The target was the flagellar FliJ protein from Streptococcus equi.

Target sequence: MTALEKIRTAIRQKEEELEEQQEHYHQERLQMAAAHDELRGNYNQLQQLYASSYQAVSSYLRHYDASLITDQYTVLTRLIDDYQHRTEQCYHEQGRKMSQQEEAIDHHYRSQRQAIEKDITALRRQWREG

Starting nanobody, numbered sequentially along the chain: QVQLVESGGGLVQAGGSLRLSCAASGFTISNSRGAWYRQAPGKEREWVAAIRGGSGKTRYADSVKGRFTISRDNAKNTVYLQMNSLKPEDTAVYYCNVRKYFSLGIREDYWGQGTQVTVSA

Backbone model:
């Protein structure tokens, strides 16, 4: 194999590495998108559960004395409020962590791509000068 | 523990055929790049064939194109190299390579121990 044939082969190998890196990056992005959808779906399901729980508490307590309803309503709705607050905190924290992971994925991909492109540029210069 | 074990090498007359196998253990090859390399005595190791993870697109060195076929069997966790119309110039130790990508694009290359292929005139 001639020196020029070796350079051409090296360029093709680097171009294939670039395609492999891009395909892996795309799969990581798809996995992150699916994780965001799952988090959003879980959040929505819990919000619907809390809304239904408020309605159930109200409906259940209509069968009792008004003075008794006030105490029990306050205790039960405060419990639901606490779970709703914790759900909001968890959702925002998980969303923040996922955004950090996306930034890391994008950063590493850009860095790896730039390194491979630099190698290709150097090999193409050798090809032209050889 | 990750291992690649090549098999199927041996002595064959020119014009003959051999099928090399590369069985992986300790990881799954379904989305990994598989490749074969060879090294003749006194020569540098050279790339022979590759099969892309995911798409399964295959590529071959010019010296083997039309004679060799790379394939992957995900159920057996194995990469194959079907070698037809063998020539004495194909005599070499053949090495399996599997390239796996991890989180954040970290790349690992795994190598087998090699299997000898000898093609007699």
């Amino acid at each position: 194999m001639t020196a020029l044939e070796k350079i051409r082969t090296a360029i093709r190998q680097k171009e294939e590495e670039l395609e492999e890196q891009q395909e892996h990056y795309h799969q990581e992005r798809l996995q992150m998108a699916a994780a965001h959808d799952e988090l959003r779906g879980n959040y929505n399901q819990l919000q619907q559960l809390y809304a239904s729980s408020y309605q159930a508490v109200s409906s259940y307590l209509r069968h009792y004395d008004a003075s008794l309803i006030t105490d029990q309503y306050t205790v039960l709705t405060r419990l639901i409020d606490d779970y709703q607050h914790r759900t909001e905190q968890c959702y925002h924290e998980q969303g923040r962590k996922m955004s950090q992971q996306e930034e890391a994925i994008d950063h590493h991909y850009r860095s790896q791509r730039q390194a491979i492109e630099k190698d290709i540029t150097a090999l193409r210069r050798q090809w032209r000068e050889g | 523990q990750v291992q690649l074990v090549e098999s199927g090498g041996g002595l064959v007359q020119a014009g003959g055929s051999l099928r090399l196998s590369c069985a992986a253990s300790g990881f799954t090859i379904s989305n990994s790049r598989g490749a074969w390399y060879r090294q003749a005595p006194g020569k540098e190791r050279e790339w022979v064939a590759a099969i892309r993870g995911g798409s399964g697109k295959t590529r071959y060195a010019d010296s083997v194109k039309g004679r060799f076929t790379i394939s992957r069997d995900n159920a057996k966790n194995t990469v194959y190299l079907q070698m037809n119309s063998l020539k004495p110039e194909d005599t070499a130790v053949y090495y399996c390579n599997v390239r796996k990508y991890f989180s954040l694009g970290i790349r690992e290359d795994y190598w087998g121990q090699g299997t000898q292929v000898t093609v007699s005139a």

All structures and binding effects described here were predicted by computation, and none was measured in a laboratory.

The edit I106R, in the nanobody's CDR3, was predicted to tighten binding. Ile106 had only grazed the target's Gln112, and the arginine did no more, so the contacts did not explain the gain. A positive charge may have suited this glutamate-rich target even without a specific partner. The variant became the incumbent, the design against which further edits were judged.

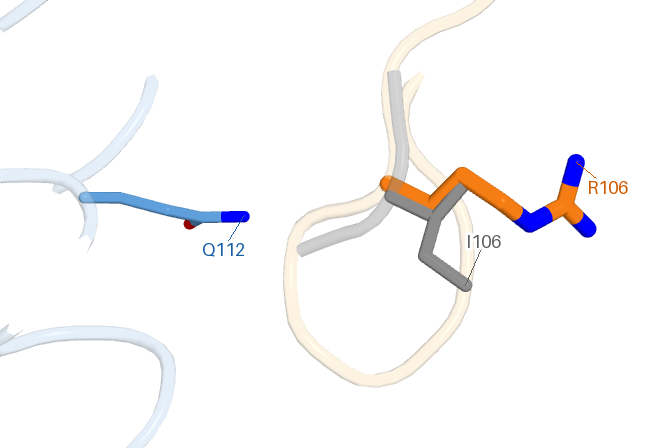
The I106R edit beside the target's Gln112, with the old side chain in gray, the new one in orange and the target's residues in blue. Throughout, dashed lines are the polar contacts of just the one model drawn; some don't hold up in repeat predictions, and the text doesn't count them.

Combining R59Y in CDR2 with Y101Q, S103R and G105N in CDR3 brought a predicted loss. Tyr59 hydrogen-bonded to the target's Glu19 but gave up the arginine's salt bridge to Glu16. Gln101 preserved the tyrosine's hydrogen bond to the target's Glu20 while losing its packing against Glu20 and Gln21. Arg103 remained peripheral, Asn105 added contacts with the target's Gln112, and the binder's Arg107 lost its salt bridge to Glu17. The new hydrogen bonds apparently did not repay the lost charge pairs and packing, and the incumbent stayed.

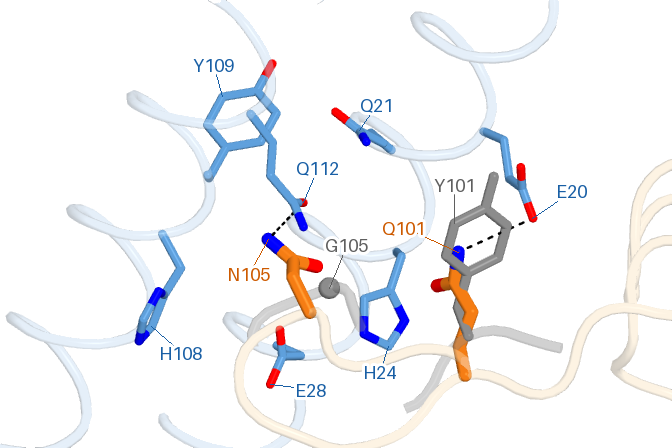
The G105N and Y101Q edits, with target residues including Glu20, Gln21, His24 and Gln112.

Y101A on its own was predicted to bind far more weakly and was dropped. The binder's Tyr101 had lain against Glu20, Gln21 and His24, which span one turn of a target helix, and had hydrogen-bonded to Glu20. With only a methyl group there, no reliable complex could be modelled. This suggested that the position was an anchor, without separating the value of its bulk from that of its hydroxyl.

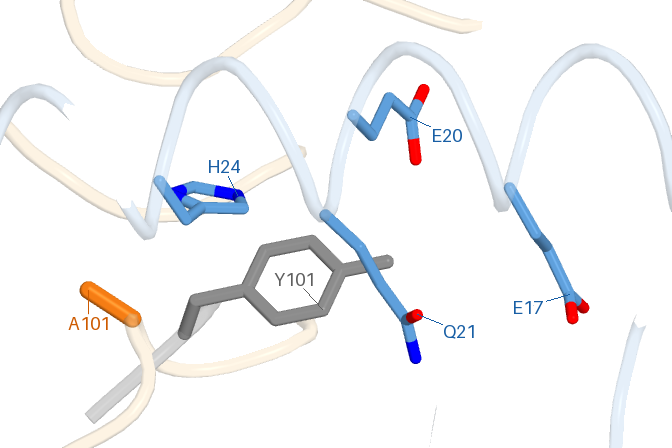
The Y101A edit near the target's Glu17, Glu20, Gln21 and His24.

The CDR3 edits S103H, G105Q, R106N and R107E were together expected to hurt badly. The binding geometry became uncertain, and the variant was set aside. Arg107 had paired with the target's Glu17, so a glutamate there could have turned attraction into repulsion. Gly105 had used its backbone to hydrogen-bond to the target's Gln21 and Gln112. No single edit could be blamed.

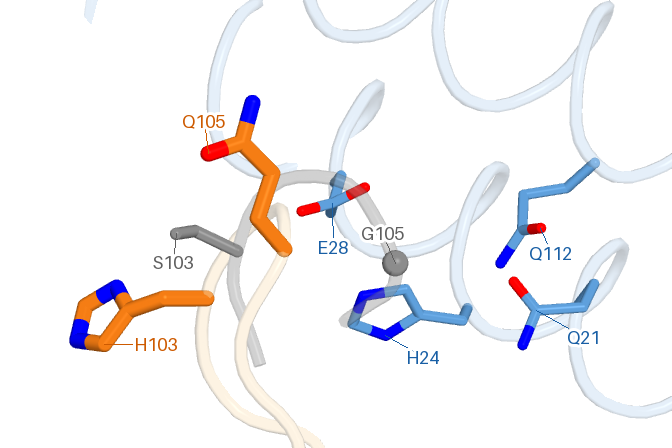
The S103H and G105Q edits, with the target's Gln21, His24, Glu28 and Gln112.

R52L, in CDR2, gave a predicted gain. Arg52 had formed salt bridges with the target's Glu19 and Glu23, whereas leucine packed against Glu16, Glu20 and Glu23. Elsewhere, the binder's Arg33 and Arg99 lost their bridges to Glu20, and Arg59 lost its bridge to Glu16. In exchange, Arg33 packed against Glu16, and the framework residues Tyr37 and Trp47 engaged the target's Gln13 and Arg12, respectively.

Glutamate carries its charge at the end of a short hydrocarbon stem, and exposed salt bridges must compete with water. A leucine resting on those stems plausibly let the nanobody sit better against the helix. R52L was carried forward.

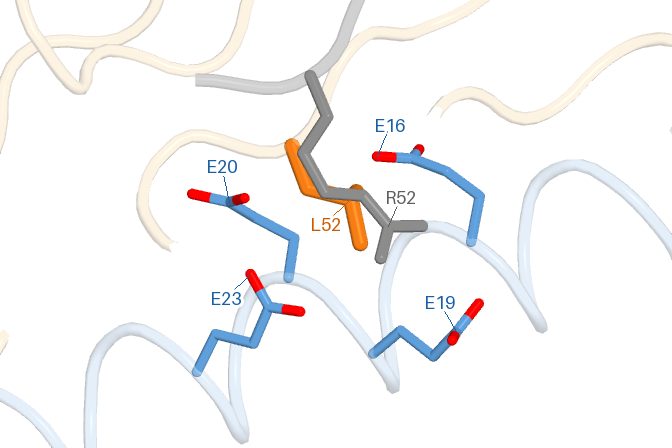
The R52L edit among the target's Glu16, Glu19, Glu20 and Glu23.

A large predicted loss followed L52V, F102T, R106M and R107K. Valine, a carbon shorter than leucine, made no lasting contact with the target, and the framework contacts gained with Leu52 disappeared. In CDR3, Thr102 made a backbone hydrogen bond to the target's His24, Met106 only brushed Gln112, and Lys107 kept the bridge to Glu17. The binder's Arg33 and Arg99 regained their bridges to Glu20, but that did not rescue the variant. Insufficient reach at position 52 was a likely contributor, though it was not tested alone. The incumbent was retained.

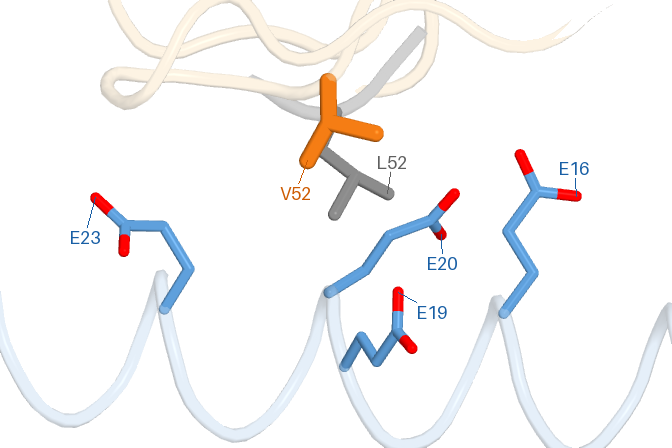
The L52V edit, with the target's Glu16, Glu19, Glu20 and Glu23.

The variant carrying G53P and G54N in CDR2 and Y101L and F102L in CDR3 was predicted to bind more tightly. Pro53, which has no backbone amide hydrogen, lost the glycine's hydrogen bond to the target's Glu20, but Asn54 made a backbone bond to Glu23 and packed against Gln27. Leu101 gave up the tyrosine's hydrogen bond and lay against Glu20, Gln21 and His24. Leu102 bonded through its backbone to His24, where the phenylalanine had only skimmed Glu28.

The binder's Arg33 and Arg99 again paired with Glu20, although Arg99 lost a bridge to Glu17. Replacing the glycines may also have steadied CDR2. The credit belonged to the set as a whole, but neither a hydroxyl nor a ring appeared essential at position 101. All four edits entered the incumbent.

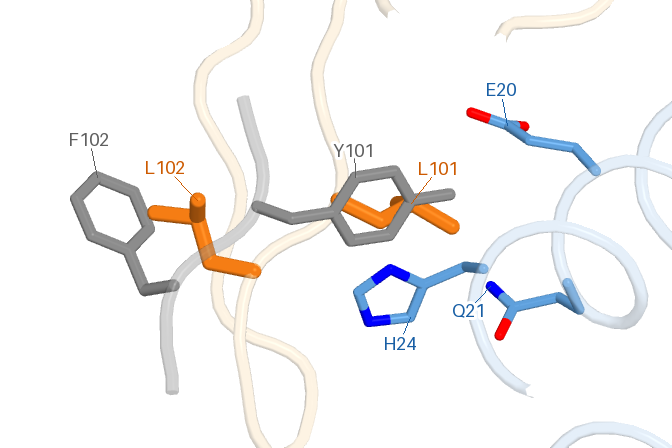
The Y101L and F102L edits beside the target's Glu20, Gln21 and His24.

L102V was expected to hurt. The backbone hydrogen bond from this CDR3 position to the target's His24 vanished, and new contacts from the binder's Pro53 and Asn54 did not compensate. The side chain may have mattered through its effect on loop shape. Valine's branching near the backbone was not a sufficient explanation, because the similarly branched threonine had made that bond in an earlier variant. Leu102 stayed.

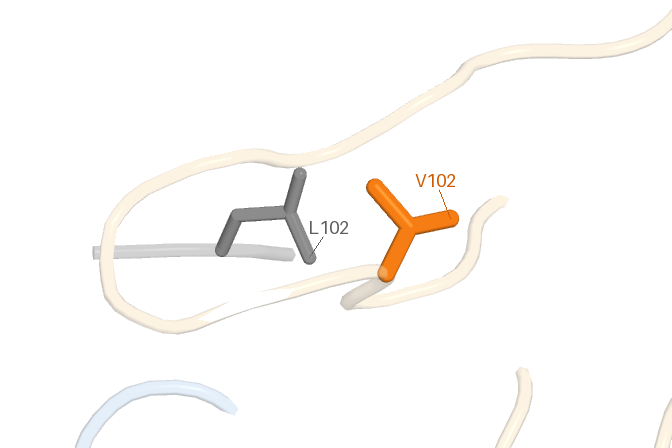
The L102V edit, with the old binder laid onto the new pose and no target residue close enough to be drawn.

With L101M, the nanobody was predicted to bind more weakly. Methionine still packed against the target's Glu20 and His24 but no longer against Gln21, and the binder's Gly105 lost its backbone hydrogen bond to His108. A slender, flexible chain probably filled this site less well than the broader leucine or tyrosine, so the edit was not kept.

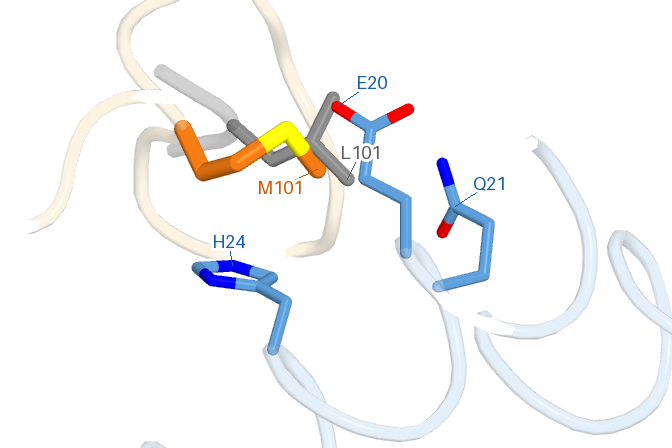
The L101M edit near the target's Glu20, Gln21 and His24.

The same exchange farther along CDR3, L104M, left predicted binding about unchanged. The binder's Leu104 had packed against the target's Ala104, Ile105 and His108, on a helical stretch distant in sequence from the glutamate cluster. Methionine retained only the contact with Ala104. This patch seemed less demanding about shape than the site around position 101, and the incumbent kept its leucine.

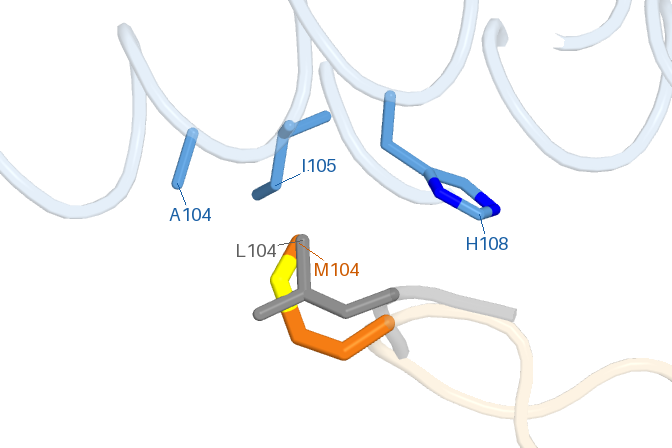
The binder's L104M edit, with the target's Ala104, Ile105 and His108.

L52Y produced a large predicted loss and was discarded. Leu52 had nestled among the target's Glu16, Glu19, Glu20 and Glu23, and with tyrosine no dependable binding arrangement emerged. A rigid ring was probably too bulky for a space that the long but flexible arginine had been able to occupy.

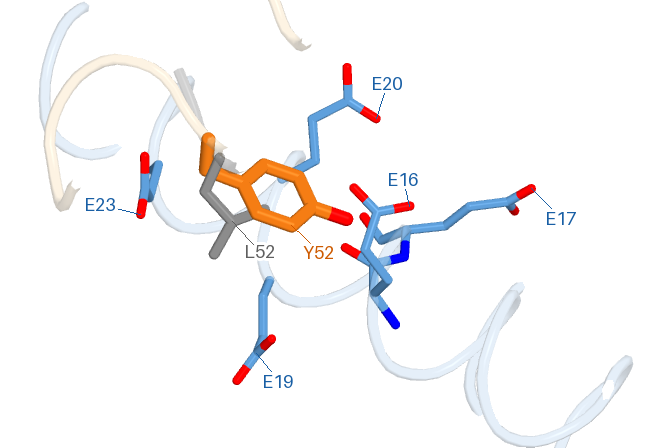
The L52Y variant laid onto the earlier design's pose, with the target's Glu16, Glu17, Glu19, Glu20 and Glu23.

Made together, R33K, A50N, L52T and R99P were predicted to weaken binding greatly. The nanobody could not be placed with confidence, and the incumbent stood. Arg33 in CDR1 had bridged the target's Glu16 and Glu20, Ala50 and Leu52 in CDR2 had packed against Glu16, and Arg99 in CDR3 had paired with Glu20. Lysine kept the charge but lacked arginine's broad hydrogen-bonding head, proline removed a charge, and asparagine and threonine put polar groups at packing sites. Any of these could have contributed.

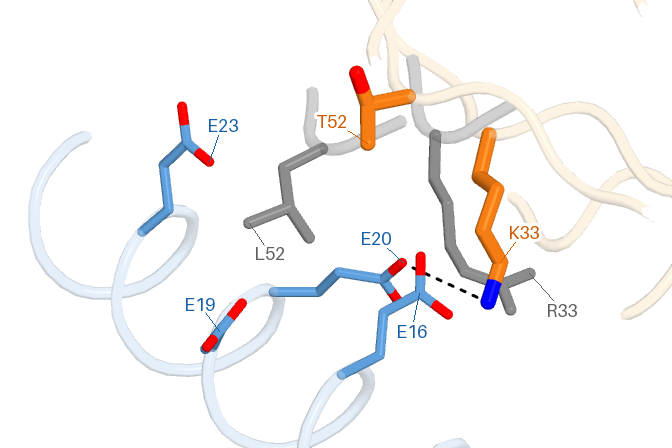
The R33K and L52T edits among the target's Glu16, Glu19, Glu20 and Glu23.

The set L52A, S55L, L101F and L102F was also expected to hurt severely, and it yielded no trustworthy complex. Alanine removed most of the packing surface at position 52, while leucine at 55 removed the serine hydroxyl that had bonded to the target's Glu23. Those losses seemed likelier causes than the phenylalanines, since earlier incumbents had carried rings at both 101 and 102, but the effects could not be separated. None of the edits was kept.

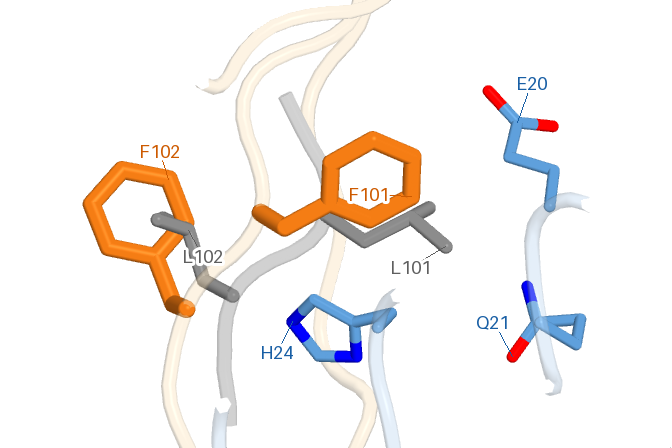
The L101F and L102F edits, with the target's Glu20, Gln21 and His24.

N54T made no appreciable predicted difference. Threonine preserved this CDR2 position's backbone hydrogen bond to the target's Glu23 and lost the packing against Gln27, which suggested that the packing contributed little. Asn54 remained.

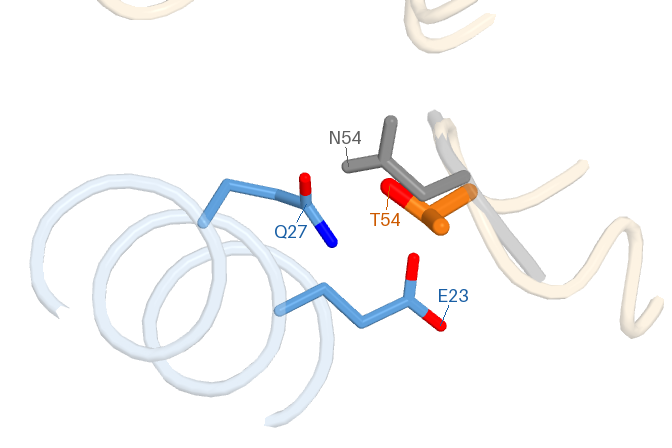
The N54T edit beside the target's Glu23 and Gln27.

The variant with A50V, L102F, S103V and L104A was predicted to bind much more weakly and was not adopted. Its position on the target was uncertain, so explanations rested on the old contacts. Valine at 50 may have crowded the target's Glu16, and the edits at 102 and 103 may have reshaped the loop beside His24. Alanine at 104 offered little surface to the target's Ala104, Ile105 and His108.

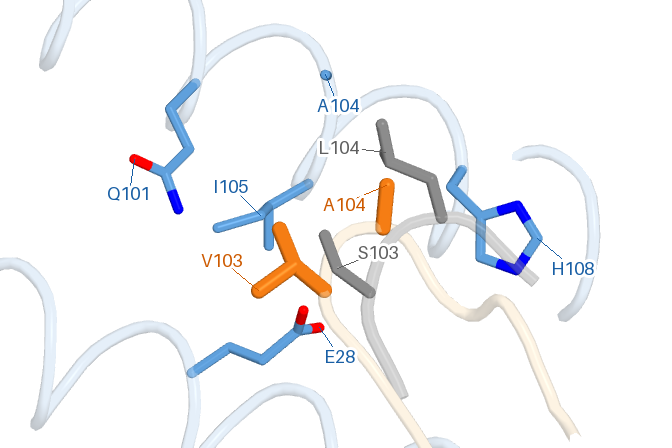
The binder's L104A and S103V edits, with the target's Glu28, Gln101, Ala104, Ile105 and His108.

The best design overall carried R52L, G53P, G54N, Y101L, F102L and I106R. It was predicted to bind far more tightly than the starting nanobody, with a confidently modelled interface.

Final sequence: QVQLVESGGGLVQAGGSLRLSCAASGFTISNSRGAWYRQAPGKEREWVAAILPNSGKTRYADSVKGRFTISRDNAKNTVYLQMNSLKPEDTAVYYCNVRKLLSLGRREDYWGQGTQVTVSA

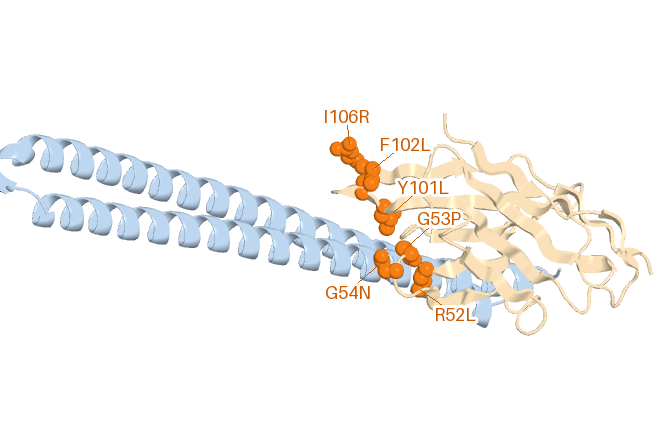
The whole final complex, with the target in pale blue, the binder in pale orange and the side chains that differ from the start as orange spheres.

Taken together, the predictions favored a binder that combined well-fitted nonpolar side chains with charge pairing along the target helix from Arg8 to Gln27. The clearest preferences were for leucine at binder position 52, among the glutamates, and a broad side chain such as leucine at 101, against Glu20, Gln21 and His24. Leucine at 102 supported a backbone bond to His24, while position 104 accepted leucine or methionine at the second helical patch.

Around this core, the binder's Arg33, Arg59 and Arg99 paired with target glutamates, and Asn54 and Ser55 bonded to Glu23. The framework's Tyr37, Trp47 and Asp62 engaged the stretch bearing Arg8, Arg12 and Gln13. None of these supporting roles was isolated except that of Asn54, where threonine served about as well. Arginine was preferred to isoleucine at 106 despite little direct contact.

The predictions argued against tyrosine at 52, alanine or methionine at 101, and valine at 102. Less certainly, because the edits came in groups, they disfavored small residues at 52 or 104 and the removal or reversal of positive charges near the glutamates, with position 52 the exception where fit appeared to outweigh charge.